# Side-chain changes in a nanobody against an anti-sigma factor antagonist

The target was an anti-sigma factor antagonist from Streptosporangiaceae, or possibly one domain of it. Its site comprised a largely hydrophobic set of strands, an adjoining arginine-bearing helix and loops near both termini.

Target sequence: MTVLAPAPSGGADVLTVATVHLTGEIDVFTSHALRRRLMRALPAGAGLLIVDLSAVSFCDASGLAVLVGIQRRARPRGVALTLKAPRPLMTTLLRVTGLDRVLTVVP

Starting nanobody sequence: EVQLVESGGGVVQPGRSLRLSCAASGFTLSDYGMHWVRQAPGKGLEWIGYIFTDGTTTYNPSLKSLVTISRDDSTNTLYLQMNSLRAEDTAIYYCAKESGVPRPDYTIYYLDYWGKGTLVTVSS

Backbone model:
């Protein structure tokens, strides 16, 4: 019989991880829906939200504002936000805006 | 059967470094995201960091400069390097495997298999 090591007991101290795979274009026309989607995925307590950007072809200032807003909502909950695999155009956008020093970005 | 066994804990002096190991059996580490988590006495769980299947890592921002996660696929072992240890780093350290539950808009991951933990005590 396999010994399943249960999460340490403590009631509601379950660490939650969510991954959202975004696709296509993030712009003024799609940003409101994106914000709602990310708010739904955001763990209620301590956790991790991964936003996979590998299939995102375009992002403008309204998309960046959504991501910054989500990080502000995540911080008091103890949720770490990580942006995974942005394409070169988006990597450049994050760098020129300085947001690569504010948001956690990994390749 | 899935097992995770942490080791390398013990009593260390402040300012020292320590490397923890997590030996996995019953699955291939590189097929899953893996986490390090700790729990200090009387406190809730604190997430330390995560390693993606492709080997990239992300960390709790408050610990980023102090910890490094690595993986040795040939021995199916996950590691946590901790530097400049302080009394507040005293905790039980766990490695944990994630399991995904797809939703229409996103995937939620549970940490469904945990090791029994290894105690690190930093004397002050």
């Amino acid at each position: 019989m396999t010994v399943l090591a249960p999460a340490p007991s403590g009631g509601a101290d379950v660490l939650t991880v969510a991954t959202v795979h975004l696709t296509g274009e993030i712009d003024v026309f799609t940003s409101h829906a994106l914000r709602r989607r990310l708010m739904r995925a955001l763990p209620a307590g301590a956790g991790l939200l991964i936003v996979d950007l590998s299939a995102v072809s375009f992002c403008d200032a309204s998309g960046l504002a959504v991501l910054v807003g989500i990080q502000r909502r995540a911080r008091p909950r103890g949720v770490a936000l990580t942006l995974k695999a942005p394409r070169p155009l988006m990597t450049t956008l994050l760098r020129v805006t300085g947001l690569d020093r504010v948001l956690t970005v990994v390749p | 059967e899935v097992q995770l066994v942490e080791s390398g804990g013990g009593v260390v002096q402040p300012g020292r470094s320590l490397r923890l190991s997590c030996a996995a059996s019953g699955f291939t580490l590189s097929d899953y995201g893996m986490h390090w988590v700790r729990q200090a006495p009387g406190k809730g769980l604190e997430w330390i960091g995560y390693i993606f299947t492709d080997g990239t890592t992300t960390y709790n921002p408050s610990l980023k400069s102090l910890v490094t996660i690595s993986r040795d696929d040939s021995t199916n072992t996950l590691y946590l390097q901790m530097n400049s240890l302080r009394a507040e780093d005293t905790a039980i350290y766990y490695c944990a495997k994630e399991s995904g539950v797809p939703r229409p808009d996103y995937t939620i991951y549970y940490l469904d298999y945990w090791g029994k933990g290894t105690l690190v005590t930093v004397s002050s």

All complexes were modeled, and the binding outcomes drawn from them are predictions rather than measurements. Numbering is sequential along each chain and follows no antibody scheme.

In the starting model, the binder's CDR3 made backbone hydrogen bonds with target V17 and T19 and reached the helix at R37, R40 and A41. CDR2 covered target L48, I50, T82 and K84, while the framework met target P8 and L15. Each design was made from the best one so far, termed the parent.

## H35Y and T58Q

Combining H35Y in CDR1 with T58Q in CDR2 gave far lower predicted affinity than the starting sequence. Binder H35 had rested against target V17, and binder T58 had packed against and hydrogen-bonded to target T82. Both replacements are larger and may have crowded the interface, but no reliable complex was obtained to show this.

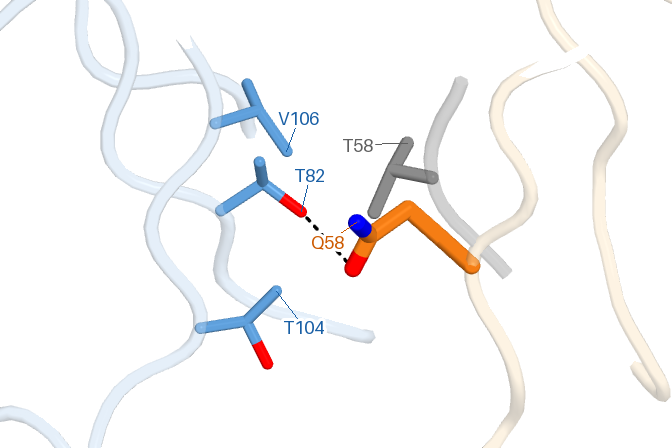
The T58Q change near target T82, T104 and V106, with the old side chain in gray, the new in orange and target residues in blue. These views use one predicted model apiece and draw its polar contacts as dashes; only those that persist from model to model count as bonds in the text.

## D105G and Y113E

The design carrying D105G and Y113E, both in CDR3, ranked lower than the parent. Glycine removed the carboxylate that had paired with target R40, while glutamate put a charge where tyrosine had lain against target L4. The binder could not be placed with confidence, and either change could have been responsible.

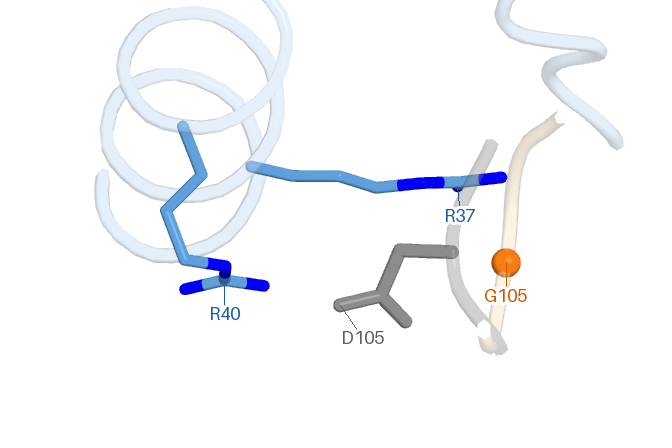
Binder D105G beside target R37 and R40.

## F52Y

With F52Y alone in CDR2, predicted affinity was far lower. The phenylalanine had sat against target I50, K84 and V106. Tyrosine adds only a hydroxyl, which suggests that this patch lacked either room or a partner for a polar group, although the new geometry remained uncertain.

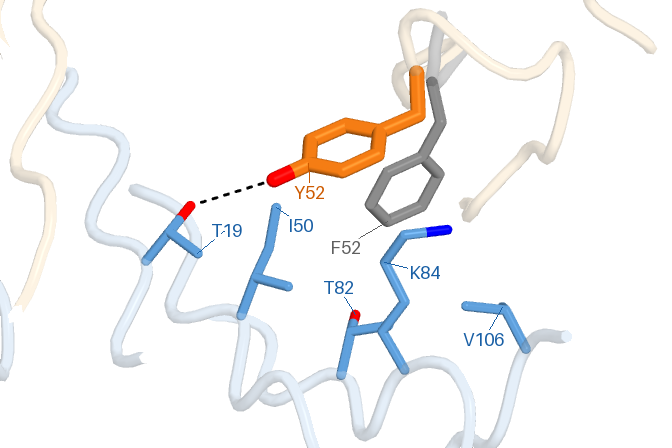
Binder F52Y among target I50, T82, K84 and V106.

## D54R and T58S

The CDR2 changes D54R and T58S together ranked far lower. Binder D54 had formed a salt bridge with target K84, which arginine would be expected to repel. Serine kept a hydroxyl but lacked the methyl group that may have helped threonine fit against target T82. Modeling gave no dependable arrangement in which to examine either effect.

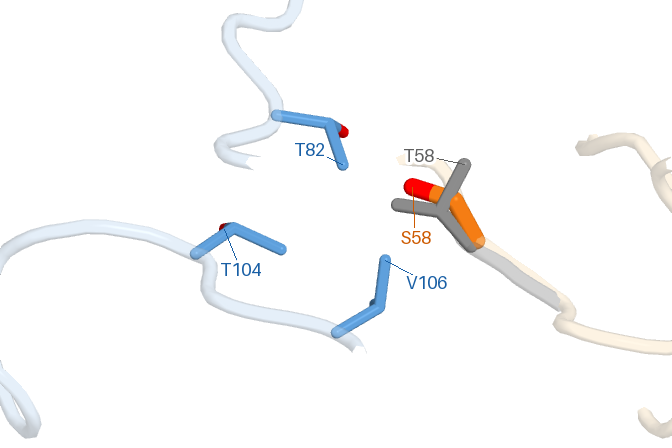
Binder T58S, laid onto the parent's pose, with target T82, T104 and V106.

## E98T, D105G, Y106N and I108T

Predicted affinity was higher with E98T, D105G, Y106N and I108T in CDR3, and this design became the parent. Binder G105 gave up the salt bridge to target R40 but made a backbone hydrogen bond with target H21. Binder N106 stayed against target V20 and exchanged packing on A41 for a hydrogen bond to target R37. Binder positions 98 and 108 had little contact before or after. The new hydrogen bonds may have offset the losses, but no single change could be credited.

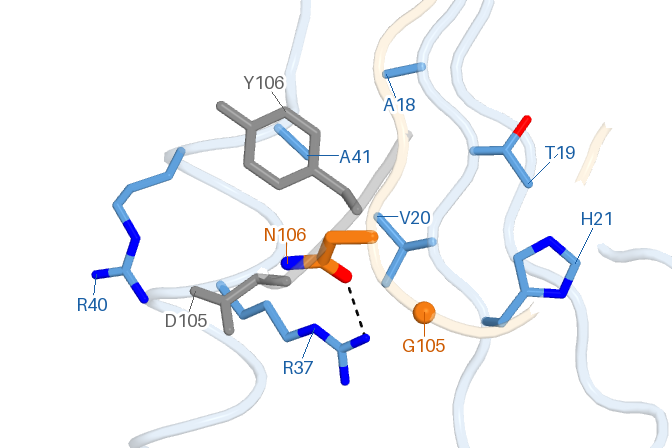
Binder Y106N and D105G with target V20, H21, R37, R40 and A41.

## T58S, P104Q, Y110W and D112S

T58S in CDR2, joined by P104Q, Y110W and D112S in CDR3, ranked far below the new parent. The original CDR3 residues had only grazed the target, whereas binder T58 had bonded to target T82. No trustworthy pose emerged. The recurrence of T58S cast suspicion on it, though removing a proline could also have loosened CDR3.

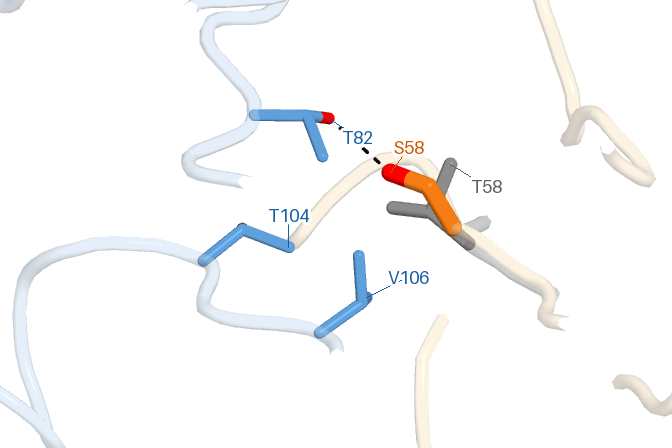
Binder T58S near target T82, T104 and V106.

## Y50L, D54I, P102E and L111D

A design with Y50L and D54I in CDR2 and P102E and L111D in CDR3 had far lower predicted affinity. Its placement was unresolved, but the changes removed the ring covering target L48 and I50, abolished the charge paired with target K84 and put a carboxylate where leucine had met target L15. Each was plausibly costly. Binder P102 had made no consistent contact.

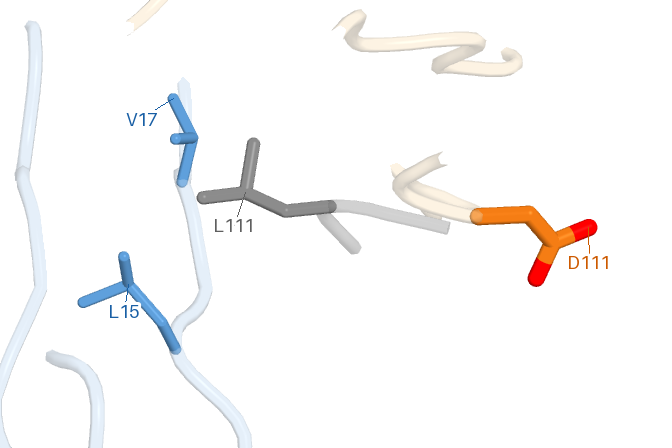
Binder L111D, superimposed on the parent's pose, with target L15 and V17.

## M34L and T56S

M34L in CDR1 and T56S in CDR2 left the ranking essentially unchanged, and the parent was retained. Neither residue at binder position 34 engaged the target steadily. At position 56, serine preserved the hydrogen bond to target K84, consistent with the hydroxyl it shares with threonine.

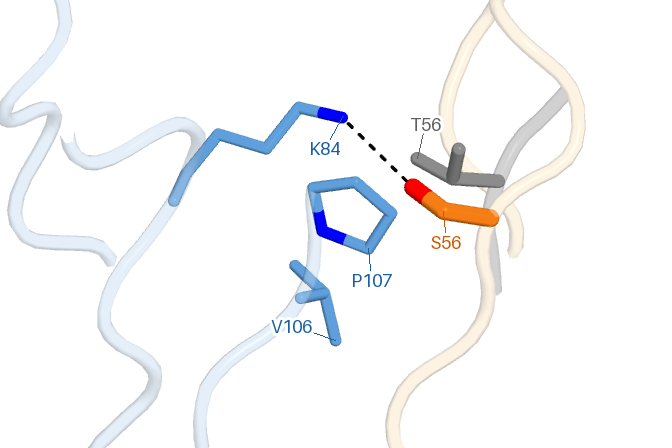
Binder T56S with target K84, V106 and P107.

## T57I, R103S, T107R and T108F

The combination of T57I in CDR2 with R103S, T107R and T108F in CDR3 ranked far lower. The contacts did not explain this: backbone bonds to target H21 and T19 persisted, binder I57 remained peripheral, and binder F108 gained packing against target A18. One untested possibility is that the new arginine was poorly suited to a loop near the positively charged target helix.

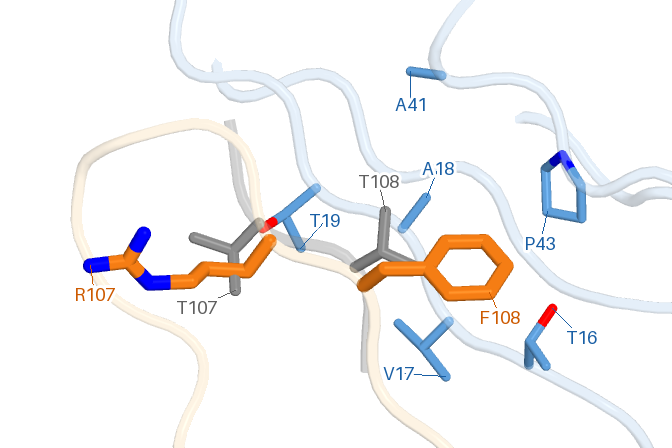
Binder T108F and T107R with target V17, A18, T19 and A41.

## Y109P and Y113F

Predicted affinity was far lower after the CDR3 changes Y109P and Y113F. Binder P109 kept a backbone bond with target V17, but the binder shifted, losing the hydrogen bonds from its N106 to target R37 and its T107 to target T19. Binder position 113 had no stable contact in either model. Proline, which restricts the backbone and lacks an amide hydrogen, was the likelier cause.

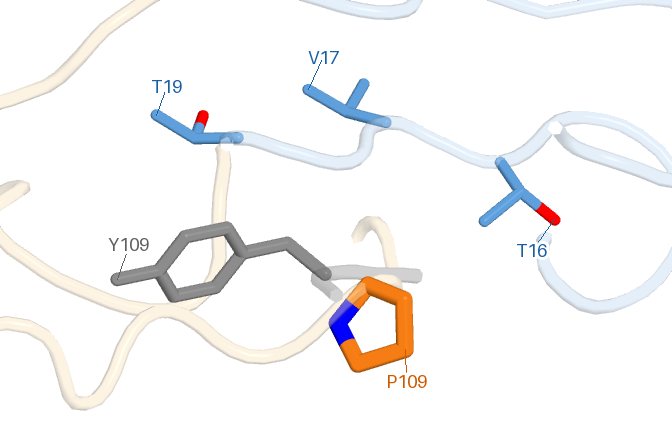
Binder Y109P alongside target T16, V17 and T19.

## T56S, G105D, N106F and T107V

T56S in CDR2 with G105D, N106F and T107V in CDR3 ranked about level with the parent and was not carried forward. Binder D105 recovered its contacts with target R37 and R40, and binder F106 lay against target V20, R40 and A41. Binder S56 and V107 kept the existing hydrogen bonds. Fuller contact with the helix was therefore no guarantee of higher predicted affinity.

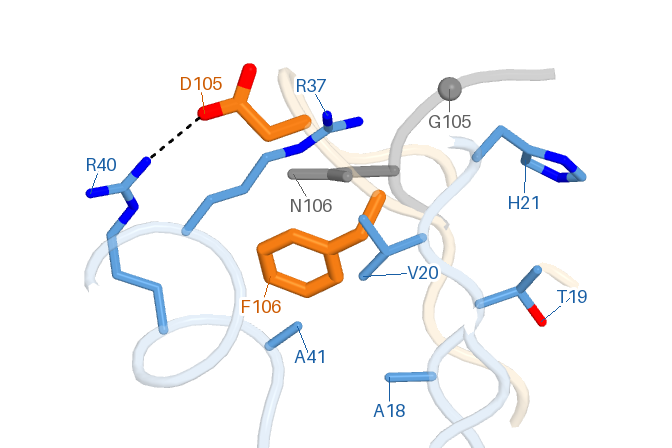
Binder N106F and G105D with target V20, H21, R37, R40 and A41.

## T56S

On its own, T56S made no appreciable difference to predicted affinity, so the parent stood. The hydrogen bond to target K84 again survived, suggesting that the threonine methyl group contributed little at this CDR2 position in this parent.

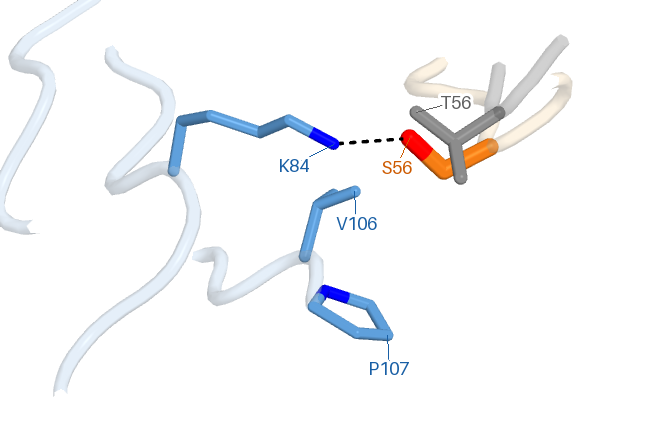
Binder T56S next to target K84, V106 and P107.

## F52D

The single CDR2 change F52D ranked far lower. A short, charged side chain replaced the ring that had covered target I50, K84 and V106, and no convincing complex resulted. Although aspartate might in principle have paired with the lysine, this outcome and that of F52Y both pointed to a preference for a wholly nonpolar side chain.

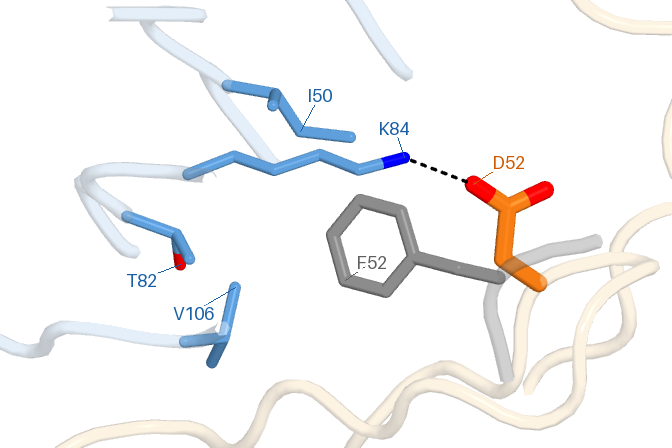
Binder F52D among target I50, T82, K84 and V106.

## L111I

L111I in CDR3 gave higher predicted affinity and was carried forward. Both isomers packed against target L15, but the binder settled into a different pose. Isoleucine keeps the hydrophobic character while branching closer to the backbone, which may have suited the local shape better; the contact itself did not reveal a reason.

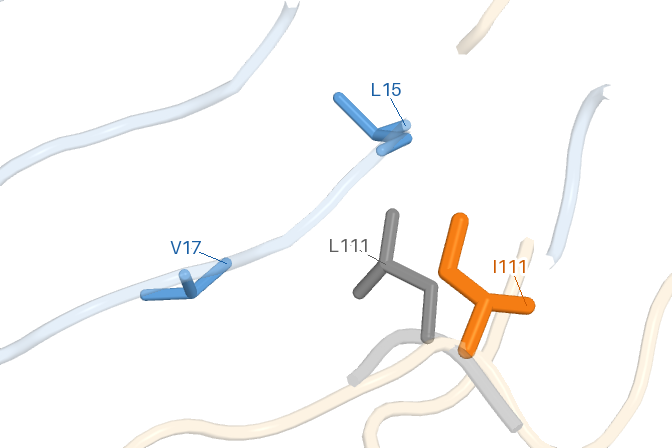
Binder L111I with target L15 and V17.

## G105D and T107I

With G105D and T107I in CDR3, the design ranked far higher and became the parent. Binder G105 had by now only brushed the target, whereas D105 formed a salt bridge with target R40 and met target R37 through packing and a backbone hydrogen bond. Binder I107 retained the backbone pairing with target T19, and binder N106 gained contact with target A41. Isoleucine favors extended backbones and may have steadied the loop so that the aspartate could engage the helix.

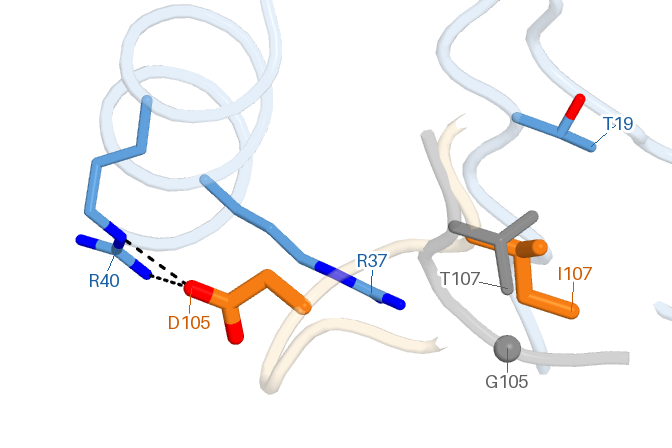
Binder G105D and T107I with target T19, R37 and R40, the old binder laid onto the new pose.

## D31S, S99T, R103G and I107V

D31S in CDR1 with S99T, R103G and I107V in CDR3 had lower predicted affinity. Of these positions, only 107 contacted the target consistently, and valine kept the bond to target T19 while adding packing on A41. The binder moved, however, and its D105 lost contact with target R37. The smaller valine or the flexible glycine may have altered the loop.

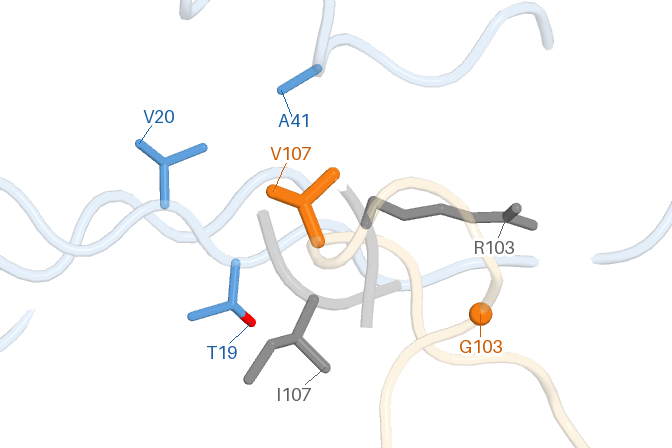
Binder I107V and R103G with target T19, V20 and A41.

## T108W and I111Y

Introducing T108W and I111Y into CDR3 produced a far lower ranking. Binder W108 made a backbone bond with target T19 that threonine had not, but binder Y111 lost the packing against target L15. In the displaced pose, binder N106 also left target V20 and A41, and binder L45 left target P8. One or both aromatic side chains were probably too bulky for the parent's arrangement.

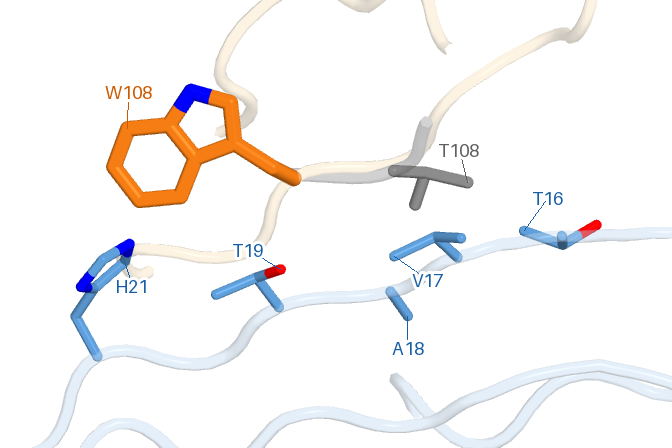
Binder T108W along target T16, V17, A18, T19 and H21.

## T58V, D105E, I107H and Y109V

Predicted affinity was far lower for T58V in CDR2 with D105E, I107H and Y109V in CDR3. Binder V58 still lay against target T82 but had no hydroxyl to bond with it. Binder E105 made no lasting contact despite keeping the charge, and binder H107 and V109 lost the backbone bonds to target T19 and V17. This stretch of CDR3 appeared to have loosened as a whole, so the loss could not be assigned to one change.

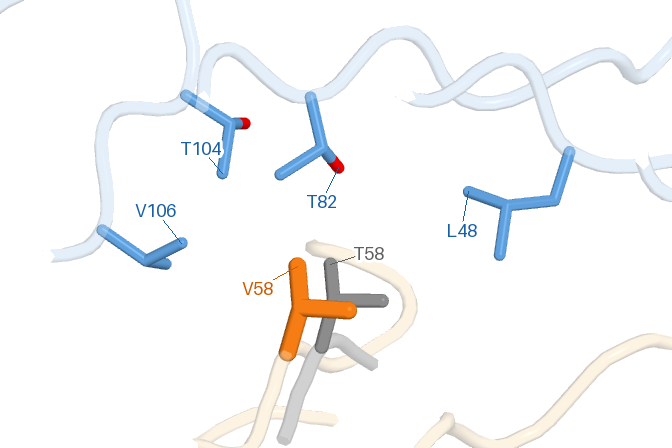
Binder T58V with target L48, T82, T104 and V106.

## T56S and I107T

The design pairing T56S in CDR2 with I107T in CDR3 ranked far lower. Binder S56 traded packing on target V106 for a hydrogen bond to target K84. Binder T107 kept its backbone bond to target T19, yet the pose changed and binder D105 lost target R37 and R40. Because T56S had been neutral in an earlier parent, I107T was the more probable cause, supporting the inference that isoleucine helped to position the aspartate.

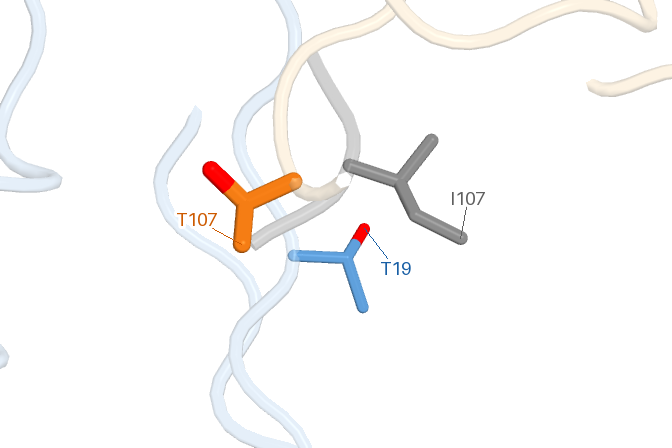
Binder I107T beside target T19.

## E98T, Y106N, T107I, I108T and L111I in the final design

The best design overall was the one produced by G105D and T107I. It carried E98T, Y106N, T107I, I108T and L111I relative to the start, position 105 having returned to aspartate. Its predicted affinity was far higher than that of the starting nanobody, and its interface was modeled with confidence.

Final sequence: EVQLVESGGGVVQPGRSLRLSCAASGFTLSDYGMHWVRQAPGKGLEWIGYIFTDGTTTYNPSLKSLVTISRDDSTNTLYLQMNSLRAEDTAIYYCAKTSGVPRPDNITYYIDYWGKGTLVTVSS

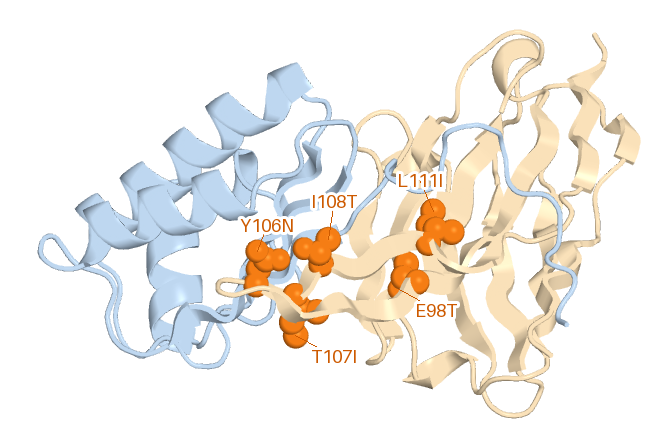
The whole final complex, with the target in pale blue, the binder in pale orange and side chains that differ from the start as orange spheres.

The predictions favored a CDR3 that paired with the target strand, through the backbones of binder I107 and Y109 against target T19 and V17, while also reaching the helix. There the preferred combination was aspartate at binder position 105, facing target R37 and R40, with isoleucine at 107; asparagine sufficed at 106 against target V20 and A41. Target L15 was best served by an aliphatic residue at binder position 111, preferably isoleucine, alongside the unvaried framework residues V37 and W47.

In CDR2, the clearest preference was for phenylalanine at position 52 against target I50 and K84. Designs with several changes also supported, less directly, keeping binder Y50 on target L48, binder D54 opposite target K84 and binder T58 on target T82. Position 56 accepted serine where that change was tested alone.

The predictions argued against tyrosine or aspartate at binder position 52. With the caution due to combined changes, they also disfavored a positive charge at 54, a polar residue in place of I107, proline at 109, and a charged or aromatic side chain at 111.